# Designing a nanobody against the antirestriction protein ArdR

This site on the bacterial antirestriction protein ArdR is built largely from loops, where acidic side chains, an arginine and exposed backbone lie among a few aromatic rings. Such polar groups are comfortable in water, so a binder that covers them must replace the hydrogen bonds it takes away while also fitting their shape.

The target sequence is: MAFDFKKEDAAKYGREVYRAFRSKGNHRWDTCVFVNESGAYSAVFRHSFRKKIIEDGKEIRRNVIDDEIVVAAPDAGSFTRAKFPQLADAKELKQSGFFARLRFLTEAAAYREAWPGHDGGVVLIWEGKAYGWKNCLRDAGCERPGAIAIDTDGHVFIAEGGNEYDGAKCWVAMIDRENEKNG

The starting nanobody is: QVQLQESGGGLVQAGGSLRLSCTTSGRTFSIGAMSWFRQAPGEEREFVGAISGREGRTYYADSVKGRFTISRDNAKNTFYLQMNSLKTEDTAVYYCAAMFGGRLSRPENYQYWGQGTQVTVSS

Here is the predicted structure of the unmutated complex.
Amino acid sequence: MAFDFKKEDAAKYGREVYRAFRSKGNHRWDTCVFVNESGAYSAVFRHSFRKKIIEDGKEIRRNVIDDEIVVAAPDAGSFTRAKFPQLADAKELKQSGFFARLRFLTEAAAYREAWPGHDGGVVLIWEGKAYGWKNCLRDAGCERPGAIAIDTDGHVFIAEGGNEYDGAKCWVAMIDRENEKNG
Amino acid sequence: QVQLQESGGGLVQAGGSLRLSCTTSGRTFSIGAMSWFRQAPGEEREFVGAISGREGRTYYADSVKGRFTISRDNAKNTFYLQMNSLKTEDTAVYYCAAMFGGRLSRPENYQYWGQGTQVTVSS
């Protein structure tokens, strides 16, 4: 879409790890989160619109940024604790599940650093702490309902069914919960 | 990193009561479950009960349901096994154990164990 600033954002902020937007007429509001090669995070809250402008004597349509607020932090931990502006879009980011996924990814990375030889697969997390690893997503019955498994790509799975004593029944993906529309 | 210490064991008459305590130290904020196990001579270690999660959900073996109660005091980093209506079959060394995750029924899922405390129930 003409409102997408992908090349400029990649150069300035790094790899996109979250995006949500809404639009009304020729106006668009984006919420994006990026991580750069140094591991620094940036949340960008951007209002833009299509505008007719004169360039080289010709009238053209061009995407113009009206307002942009950036919240940056040097690492994932600092980013989860950062202060965000009092914006509806910032509230939606906080409620989206993004920070829950980020905490899981951070915990999984720490687990793999502490336990070499556990590349790939999934890291198992219970109430925010990594406790194990599997070479692939399997054996939900060895875990309790509510246990989290997260792979290296950030896909999150939740153990469901059964009970804590005997184990869970299955893994359920948490793919669409972070970006799902409310009605 | 997590250290566990049991106390409160001893000799008690059948029908009597006893309360065991397990005090935790070290990094305790992420313990996913605390459990009691017991082992009589010549037998395998047996699950007695557990307290799990921030909500404090409890589970009990059928052999102790209605007689034993698990509780915890987070301010004291202590969890308890209240044993009532004791039977001679309850005679064993009782161990407290902690895990971060995994199903409660398997001793292999528990990373930290106390040294054990002897409970002897006489007729």

All structures and binding effects here are computed rather than measured, and they may be mistaken. Residues are numbered sequentially along each chain, without an antibody numbering scheme, and every substitution is in the binder.

Of the nanobody's three binding loops, CDR3 initially runs along the target's loops, with Gly102 through Ser105 meeting target Gly141, Cys142, Arg144 and the stretch from Glu164 to Gly167. CDR1 lies against target Lys129 and reaches Arg144, while CDR2 contacts target Glu127 and Glu164. The starting design serves as the first running best.

1. The first mutant changes Asn109 to Asp in CDR3, where the asparagine only grazes target Cys142. Predicted affinity falls sharply, and the substitution is dropped. The model finds no reliable placement for this mutant. Aspartate has nearly the same shape but trades a hydrogen bond donor for a negative charge, which may be unwelcome beside an already acidic site.

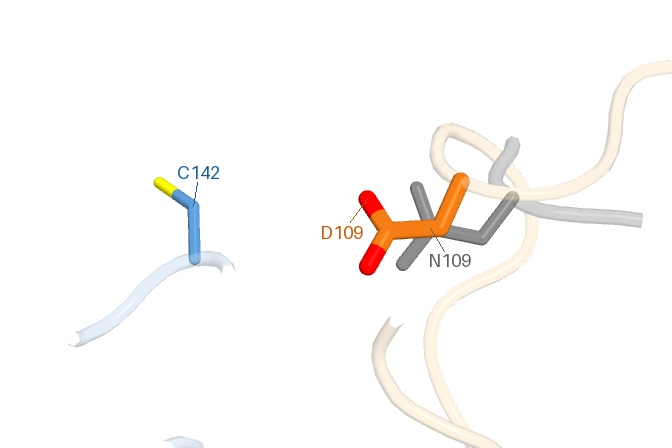
Asn109 to Asp is shown near target Cys142, with the old side chain in gray, the new one in orange and the target in blue. Here and below, any dashes link polar atoms that lie close in one sampled model; the description keeps to bonds found in a majority of the models.

2. Arg103 to Leu replaces a CDR3 residue that hydrogen bonds to the backbone of target Gly141 and Asp166, pairs backbone to backbone with Cys142, and rests against Cys142, Asp166 and Gly167. By the model, the mutant is far less likely to bind, so arginine stays. No dependable complex emerges, probably because leucine's shorter hydrocarbon side chain has nothing to donate to the target's carbonyl oxygens.

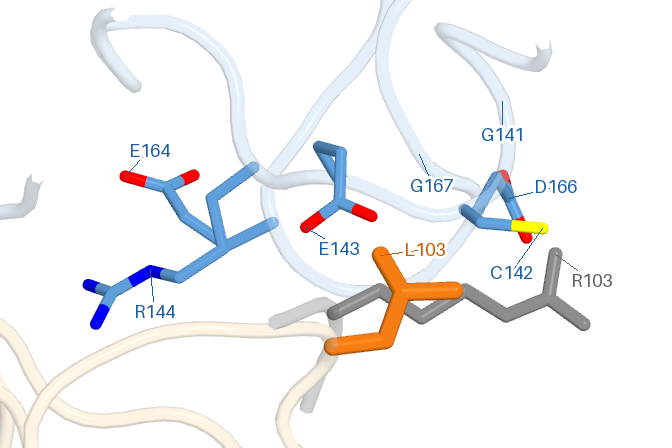
Arg103 to Leu is shown with target residues including Gly141, Cys142, Asp166 and Gly167.

3. This mutant combines Phe29 to Leu in CDR1 with Leu104 to Gly in CDR3. Phe29 leans on target Lys129, while Leu104 nestles among target Arg144, Glu164 and Tyr165 and shares a backbone hydrogen bond with Glu164. Predicted affinity falls steeply, and neither substitution is kept. The binding geometry becomes uncertain. Glycine could leave a gap and loosen CDR3, although the two effects cannot be separated here.

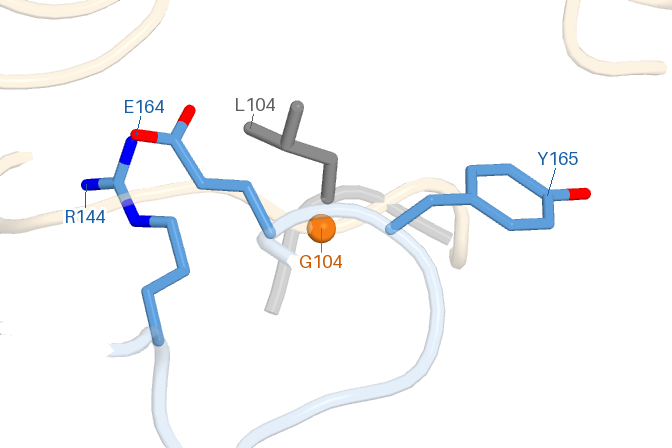
Leu104 to Gly is overlaid on the earlier design's pose, beside target Arg144, Glu164 and Tyr165.

4. In CDR2, Gly53 to His adds a side chain where the binder just brushes target Glu127. The model rates binding much less likely, and glycine remains. With no trustworthy structure to inspect, one can only infer that the ring lacks room or that the loop needs the backbone angles glycine allows.

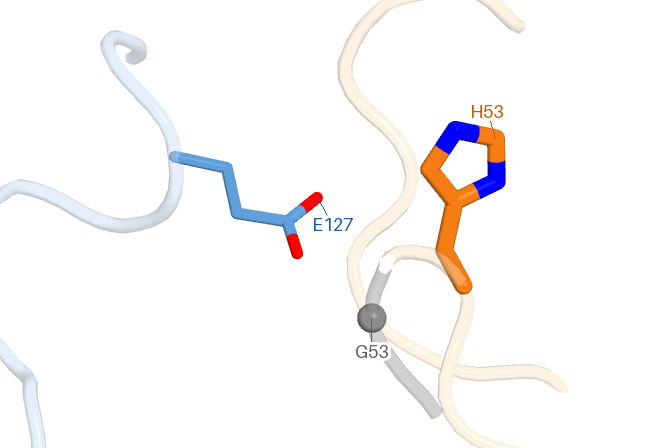
Gly53 to His appears beside target Glu127.

5. Arg57 to Tyr alters a CDR2 residue in marginal contact with target Glu164. The result is a large fall in predicted affinity, leaving the running best unchanged. The mutant has no well-defined position on the target. Opposite charges attract without close packing, so the arginine may contribute more than its light contact suggests.

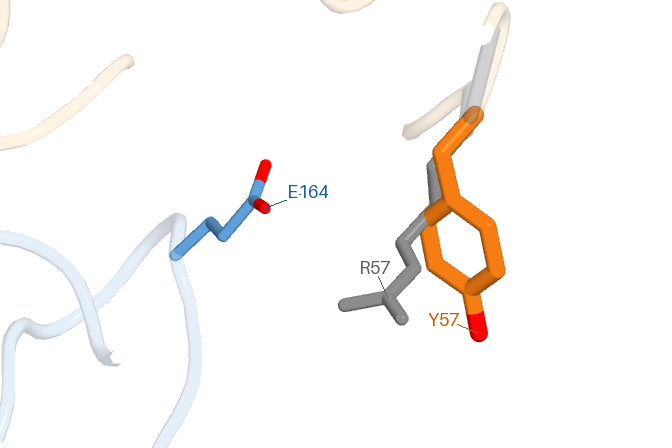
Arg57 to Tyr is overlaid on the earlier design's pose, near target Glu164.

6. Arg103 to Met returns to the CDR3 residue that bonds to the backbone of target Gly141, Cys142 and Asp166. This mutant is far less likely to bind, by the model, and is discarded. It cannot be placed with confidence. Methionine is more flexible than leucine and reaches farther, which suggests that the missing ingredient is a positively charged tip that donates hydrogen bonds.

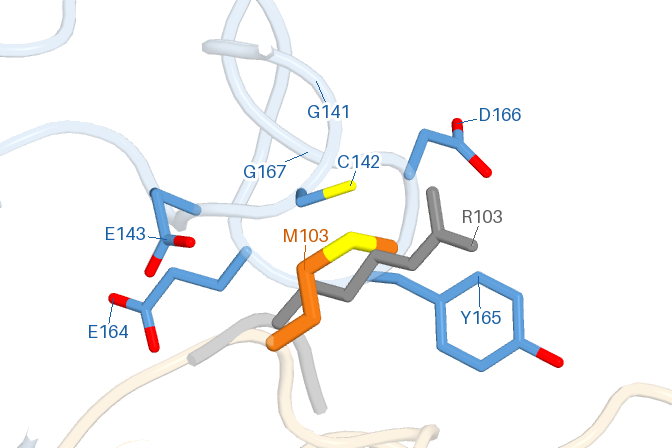
Arg103 to Met is shown with target residues including Gly141, Cys142 and Asp166.

7. Phe100 to Tyr and Gly101 to Met change neighbors in CDR3, each lightly touching target Trp126, Tyr131 and Arg144. Predicted affinity falls a long way, and both original residues stay. The model settles on no clear arrangement. Both substitutions add bulk, so crowding is plausible, but either could be responsible.

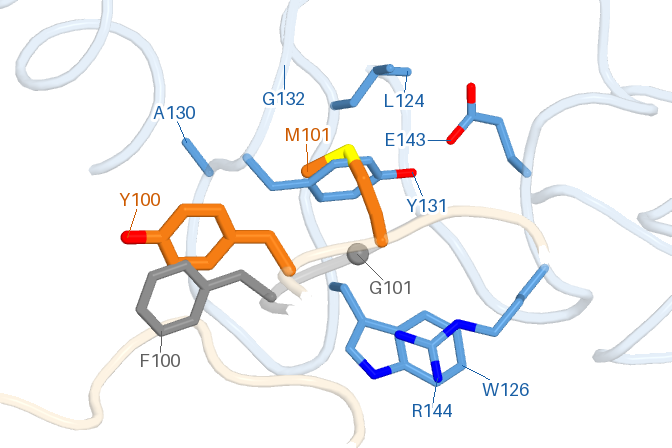
Phe100 to Tyr and Gly101 to Met are overlaid on the earlier design's pose, near target Trp126, Tyr131 and Arg144.

8. Phe29 to Ser removes the CDR1 ring that lies against target Lys129. Predicted affinity rises, and this mutant becomes the running best. Ser29 makes no consistent contact with the target, but binder Arg54 in CDR2 now presses against target Glu127 and gains a hydrogen bond to its backbone. The benefit may therefore be indirect, with a small polar residue letting the neighboring loop settle closer.

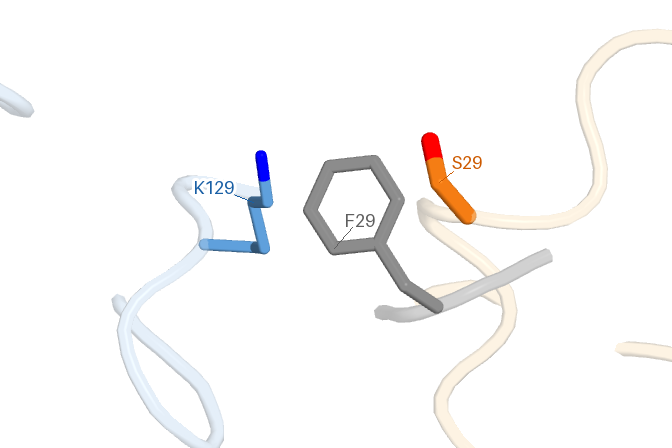
Phe29 to Ser appears beside target Lys129.

9. With Ser29 in place, the next mutant pairs Phe100 to Lys with Arg103 to Gly. In CDR3, Phe100 skims target Trp126, Tyr131 and Arg144, while Arg103 bonds to the target backbone at Gly141, Cys142 and Asp166. Binding becomes far less likely, by the model, and the pair is dropped. No convincing complex forms. Losing the arginine could suffice, given mutants 2 and 6, though a lysine near target Arg144 might also be repelled.

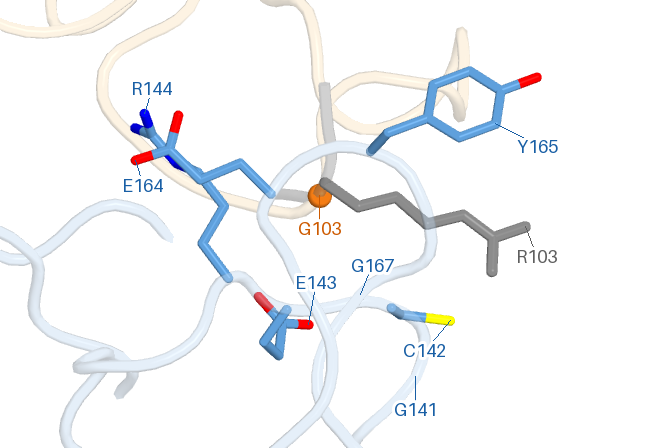
Arg103 to Gly is shown with target residues including Gly141, Cys142 and Gly167.

10. Phe100 to Leu, on its own, trims the CDR3 side chain that sits loosely by target Trp126, Tyr131 and Arg144. Predicted affinity is essentially unchanged, so the running best keeps phenylalanine. Leucine makes the same faint contacts, suggesting that this position does not require an aromatic ring.

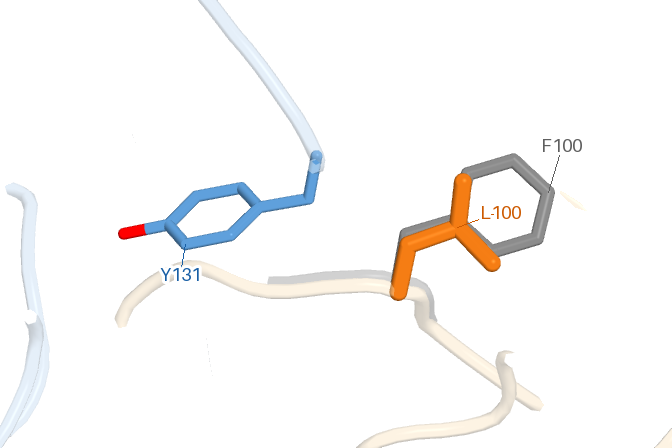
Phe100 to Leu appears beside target Tyr131.

11. Leu104 to Tyr enlarges the CDR3 residue tucked among target Arg144, Glu164 and Tyr165. A steep fall in predicted affinity follows, and leucine is retained. The new contacts cannot be read reliably. A long, rigid ring may not fit the space that leucine fills, and could disturb the backbone hydrogen bond to target Glu164.

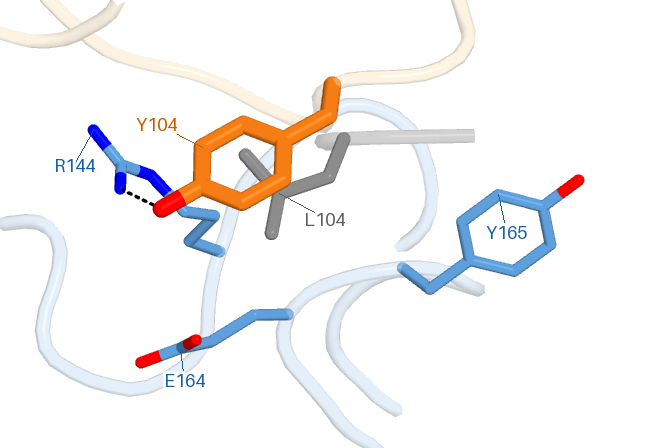
Leu104 to Tyr is shown among target Arg144, Glu164 and Tyr165.

12. Tyr59 to Ser shortens a CDR2 residue that, in the running best, only grazes target Tyr165. The model makes this mutant much less likely to bind, and it is set aside. Ser59 lightly touches target Glu164, while binder Arg54 loses its hydrogen bonds and packing with target Glu127. The tyrosine may thus help hold CDR2 in position, even when it makes little contact itself.

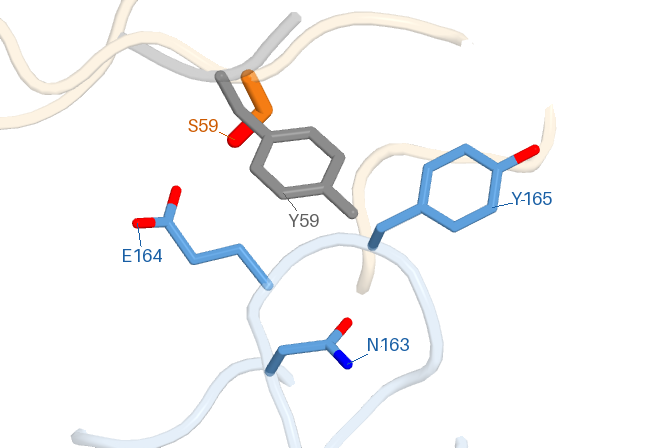
Tyr59 to Ser is shown with target Asn163, Glu164 and Tyr165.

13. Ser52 to Ala removes the hydroxyl from a CDR2 residue that hydrogen bonds to target Arg144 and Glu164. Predicted affinity falls heavily, so serine stays. The model no longer places the nanobody with any certainty. Alanine's methyl group cannot make hydrogen bonds, which probably leaves those charged target groups less well satisfied in this design.

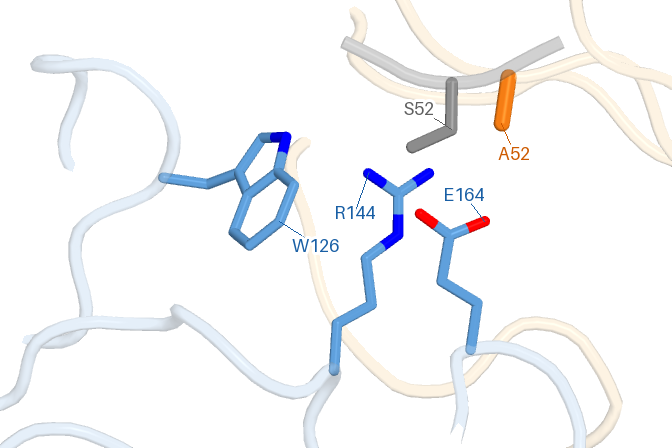
Ser52 to Ala is shown with target Trp126, Arg144 and Glu164.

14. Ala33 to Gly in CDR1 comes together with Phe100 to Leu in CDR3. Ala33 brushes target Arg144, and Phe100 is in slight contact with target Trp126, Tyr131 and Arg144. The mutant is more likely to bind, by the model, and becomes the running best, with Ser29 carried along. Gly33 still only brushes Arg144, but Leu100 now sits firmly against Tyr131. Binder Arg54 gains a salt bridge to target Glu127, Tyr59 a hydrogen bond to target Glu164, and Arg106 packing against target Cys142. In exchange, Ser52 loses its hydrogen bonds to the target, and the backbone of Arg54 releases Glu127. Since Leu100 alone is neutral in mutant 10, Gly33 appears to matter, by itself or with the leucine, perhaps by giving the loops room to shift.

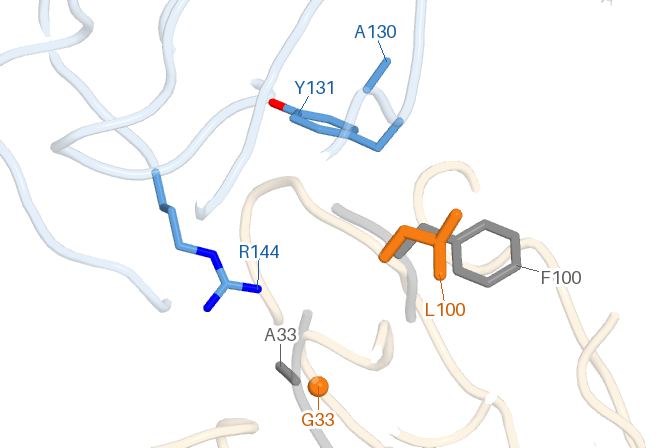
Ala33 to Gly and Phe100 to Leu are shown with target Ala130, Tyr131 and Arg144.

15. Arg103 to Lys changes the CDR3 residue that now bonds to the backbone of target Gly141 and Cys142 and lies against Cys142, Asp166 and Gly167. Predicted affinity holds about level, and the running best keeps arginine. Lysine preserves those contacts, adding packing against Gly141 and a hydrogen bond to the Asp166 backbone. Set beside leucine and methionine, this suggests that the position needs a long, positively charged donor, which either basic residue can supply.

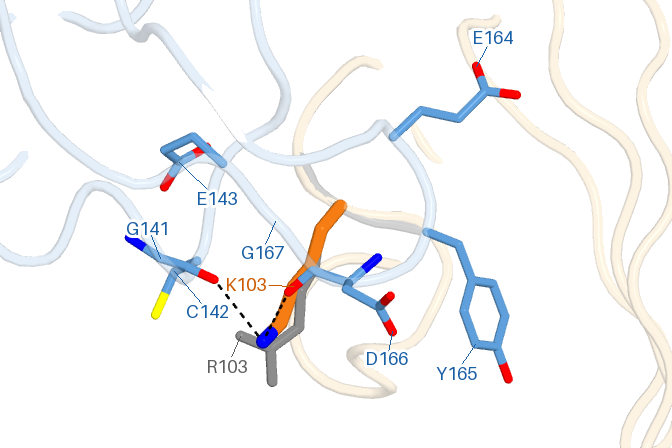
Arg103 to Lys is shown with target residues including Gly141, Cys142, Asp166 and Gly167.

16. Gly102 to Tyr puts a ring on the CDR3 residue whose backbone hydrogen bonds to target Arg144. By the model, binding is far less likely, and the substitution is dropped. No reliable structure results. Glycine probably permits a close approach or a backbone turn that tyrosine would obstruct.

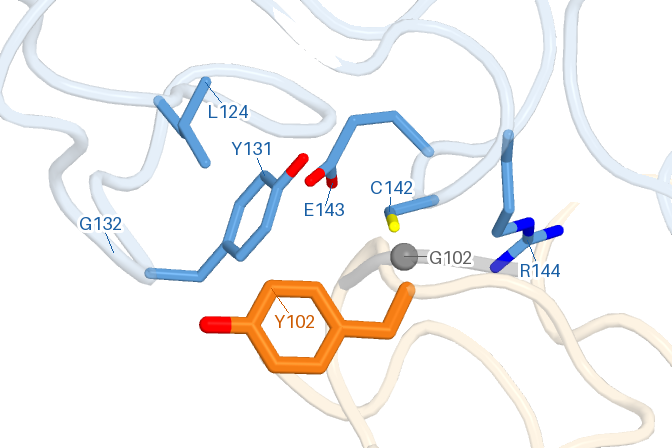
Gly102 to Tyr is shown with target residues including Tyr131, Cys142 and Arg144.

17. Gln111 to Asp changes a residue late in CDR3 that just reaches target Tyr131. Predicted affinity falls, though less severely than in the previous mutant, and glutamine stays. Asp111 has no lasting target contact. Binder Leu104 loses its packing with target Tyr165, and Arg106 and Asn109 lose their contacts with target Cys142. Hydrogen bonds return between Ser52 and target Glu164 and between the Arg54 backbone and target Glu127. The shorter, negative side chain may shift CDR3 at a cost that these CDR2 gains do not repay.

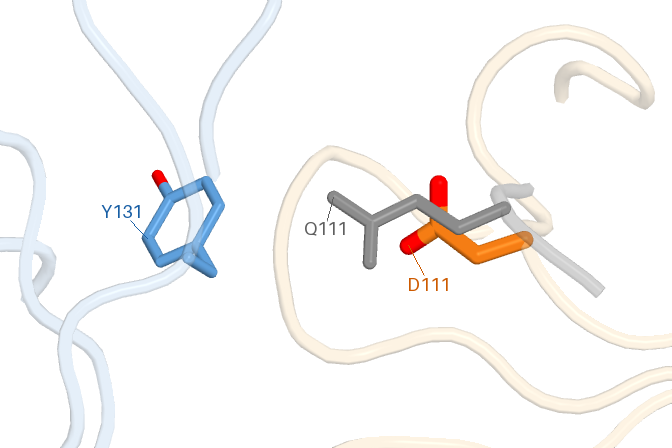
Gln111 to Asp appears beside target Tyr131.

18. Gly102 to Ser and Ser105 to Thr each add a little bulk to CDR3. The Gly102 backbone bonds to target Arg144, while Ser105 rests on target Tyr165 and hydrogen bonds to its backbone through both main chain and hydroxyl. Predicted affinity falls sharply, and neither substitution is kept. The model offers no dependable geometry. This stretch may fit too closely for even small additions, but the loss cannot be assigned to either one.

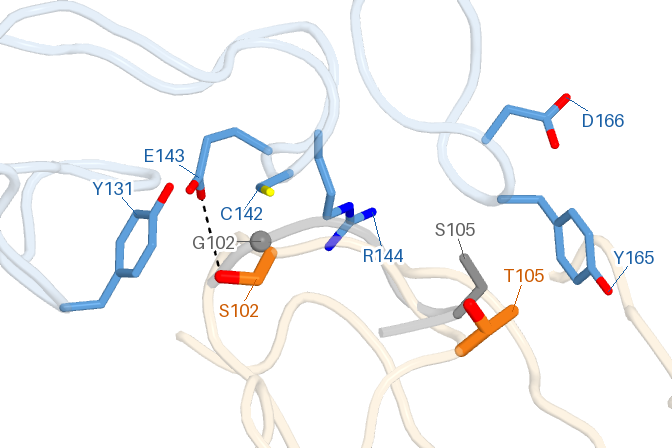
Gly102 to Ser and Ser105 to Thr are shown with target residues including Arg144 and Tyr165.

The best design overall is mutant 14, which carries Phe29 to Ser, Ala33 to Gly and Phe100 to Leu. By the model, it is far more likely to bind than the starting nanobody, although confidence in its predicted interface is only moderate.

Its sequence is: QVQLQESGGGLVQAGGSLRLSCTTSGRTSSIGGMSWFRQAPGEEREFVGAISGREGRTYYADSVKGRFTISRDNAKNTFYLQMNSLKTEDTAVYYCAAMLGGRLSRPENYQYWGQGTQVTVSS

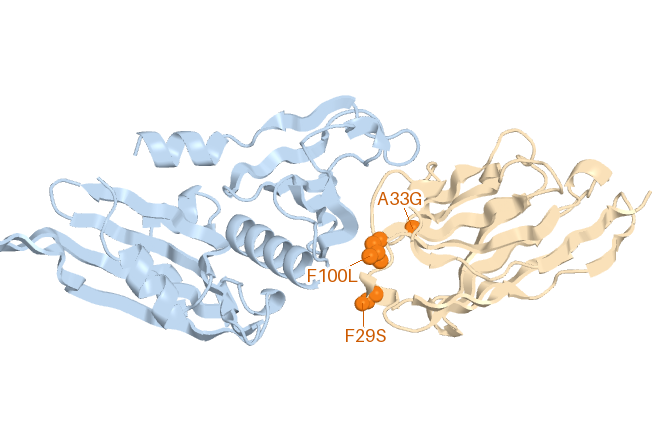
The whole final complex shows the target in pale blue and the binder in pale orange, with side chains that differ from the start as orange spheres.

The predictions favor a binder whose CDR3 follows the target's loops closely and satisfies their exposed backbone. Binder positions 102 to 105 carry this interface, with glycine at 102 beside target Arg144, arginine or lysine at 103, and leucine at 104 among target Arg144, Glu164 and Tyr165. Serine at 105 bonds to the Tyr165 backbone, though it is never varied alone.

Around that core, the model prefers a CDR2 that retains Ser52, Gly53, Arg57 and Tyr59, with Arg54 and Arg57 finally forming salt bridges to target Glu127 and Glu164, respectively. Smaller side chains are favored at binder position 29 and, as a pair, at 33 and 100. The predictions argue against an uncharged residue at 103, a bulky ring at 53, 102 or 104, and aspartate at 109 or 111. They also caution against treating a lightly touching residue as free to change, since it may supply charge or loop shape on which the closer contacts depend.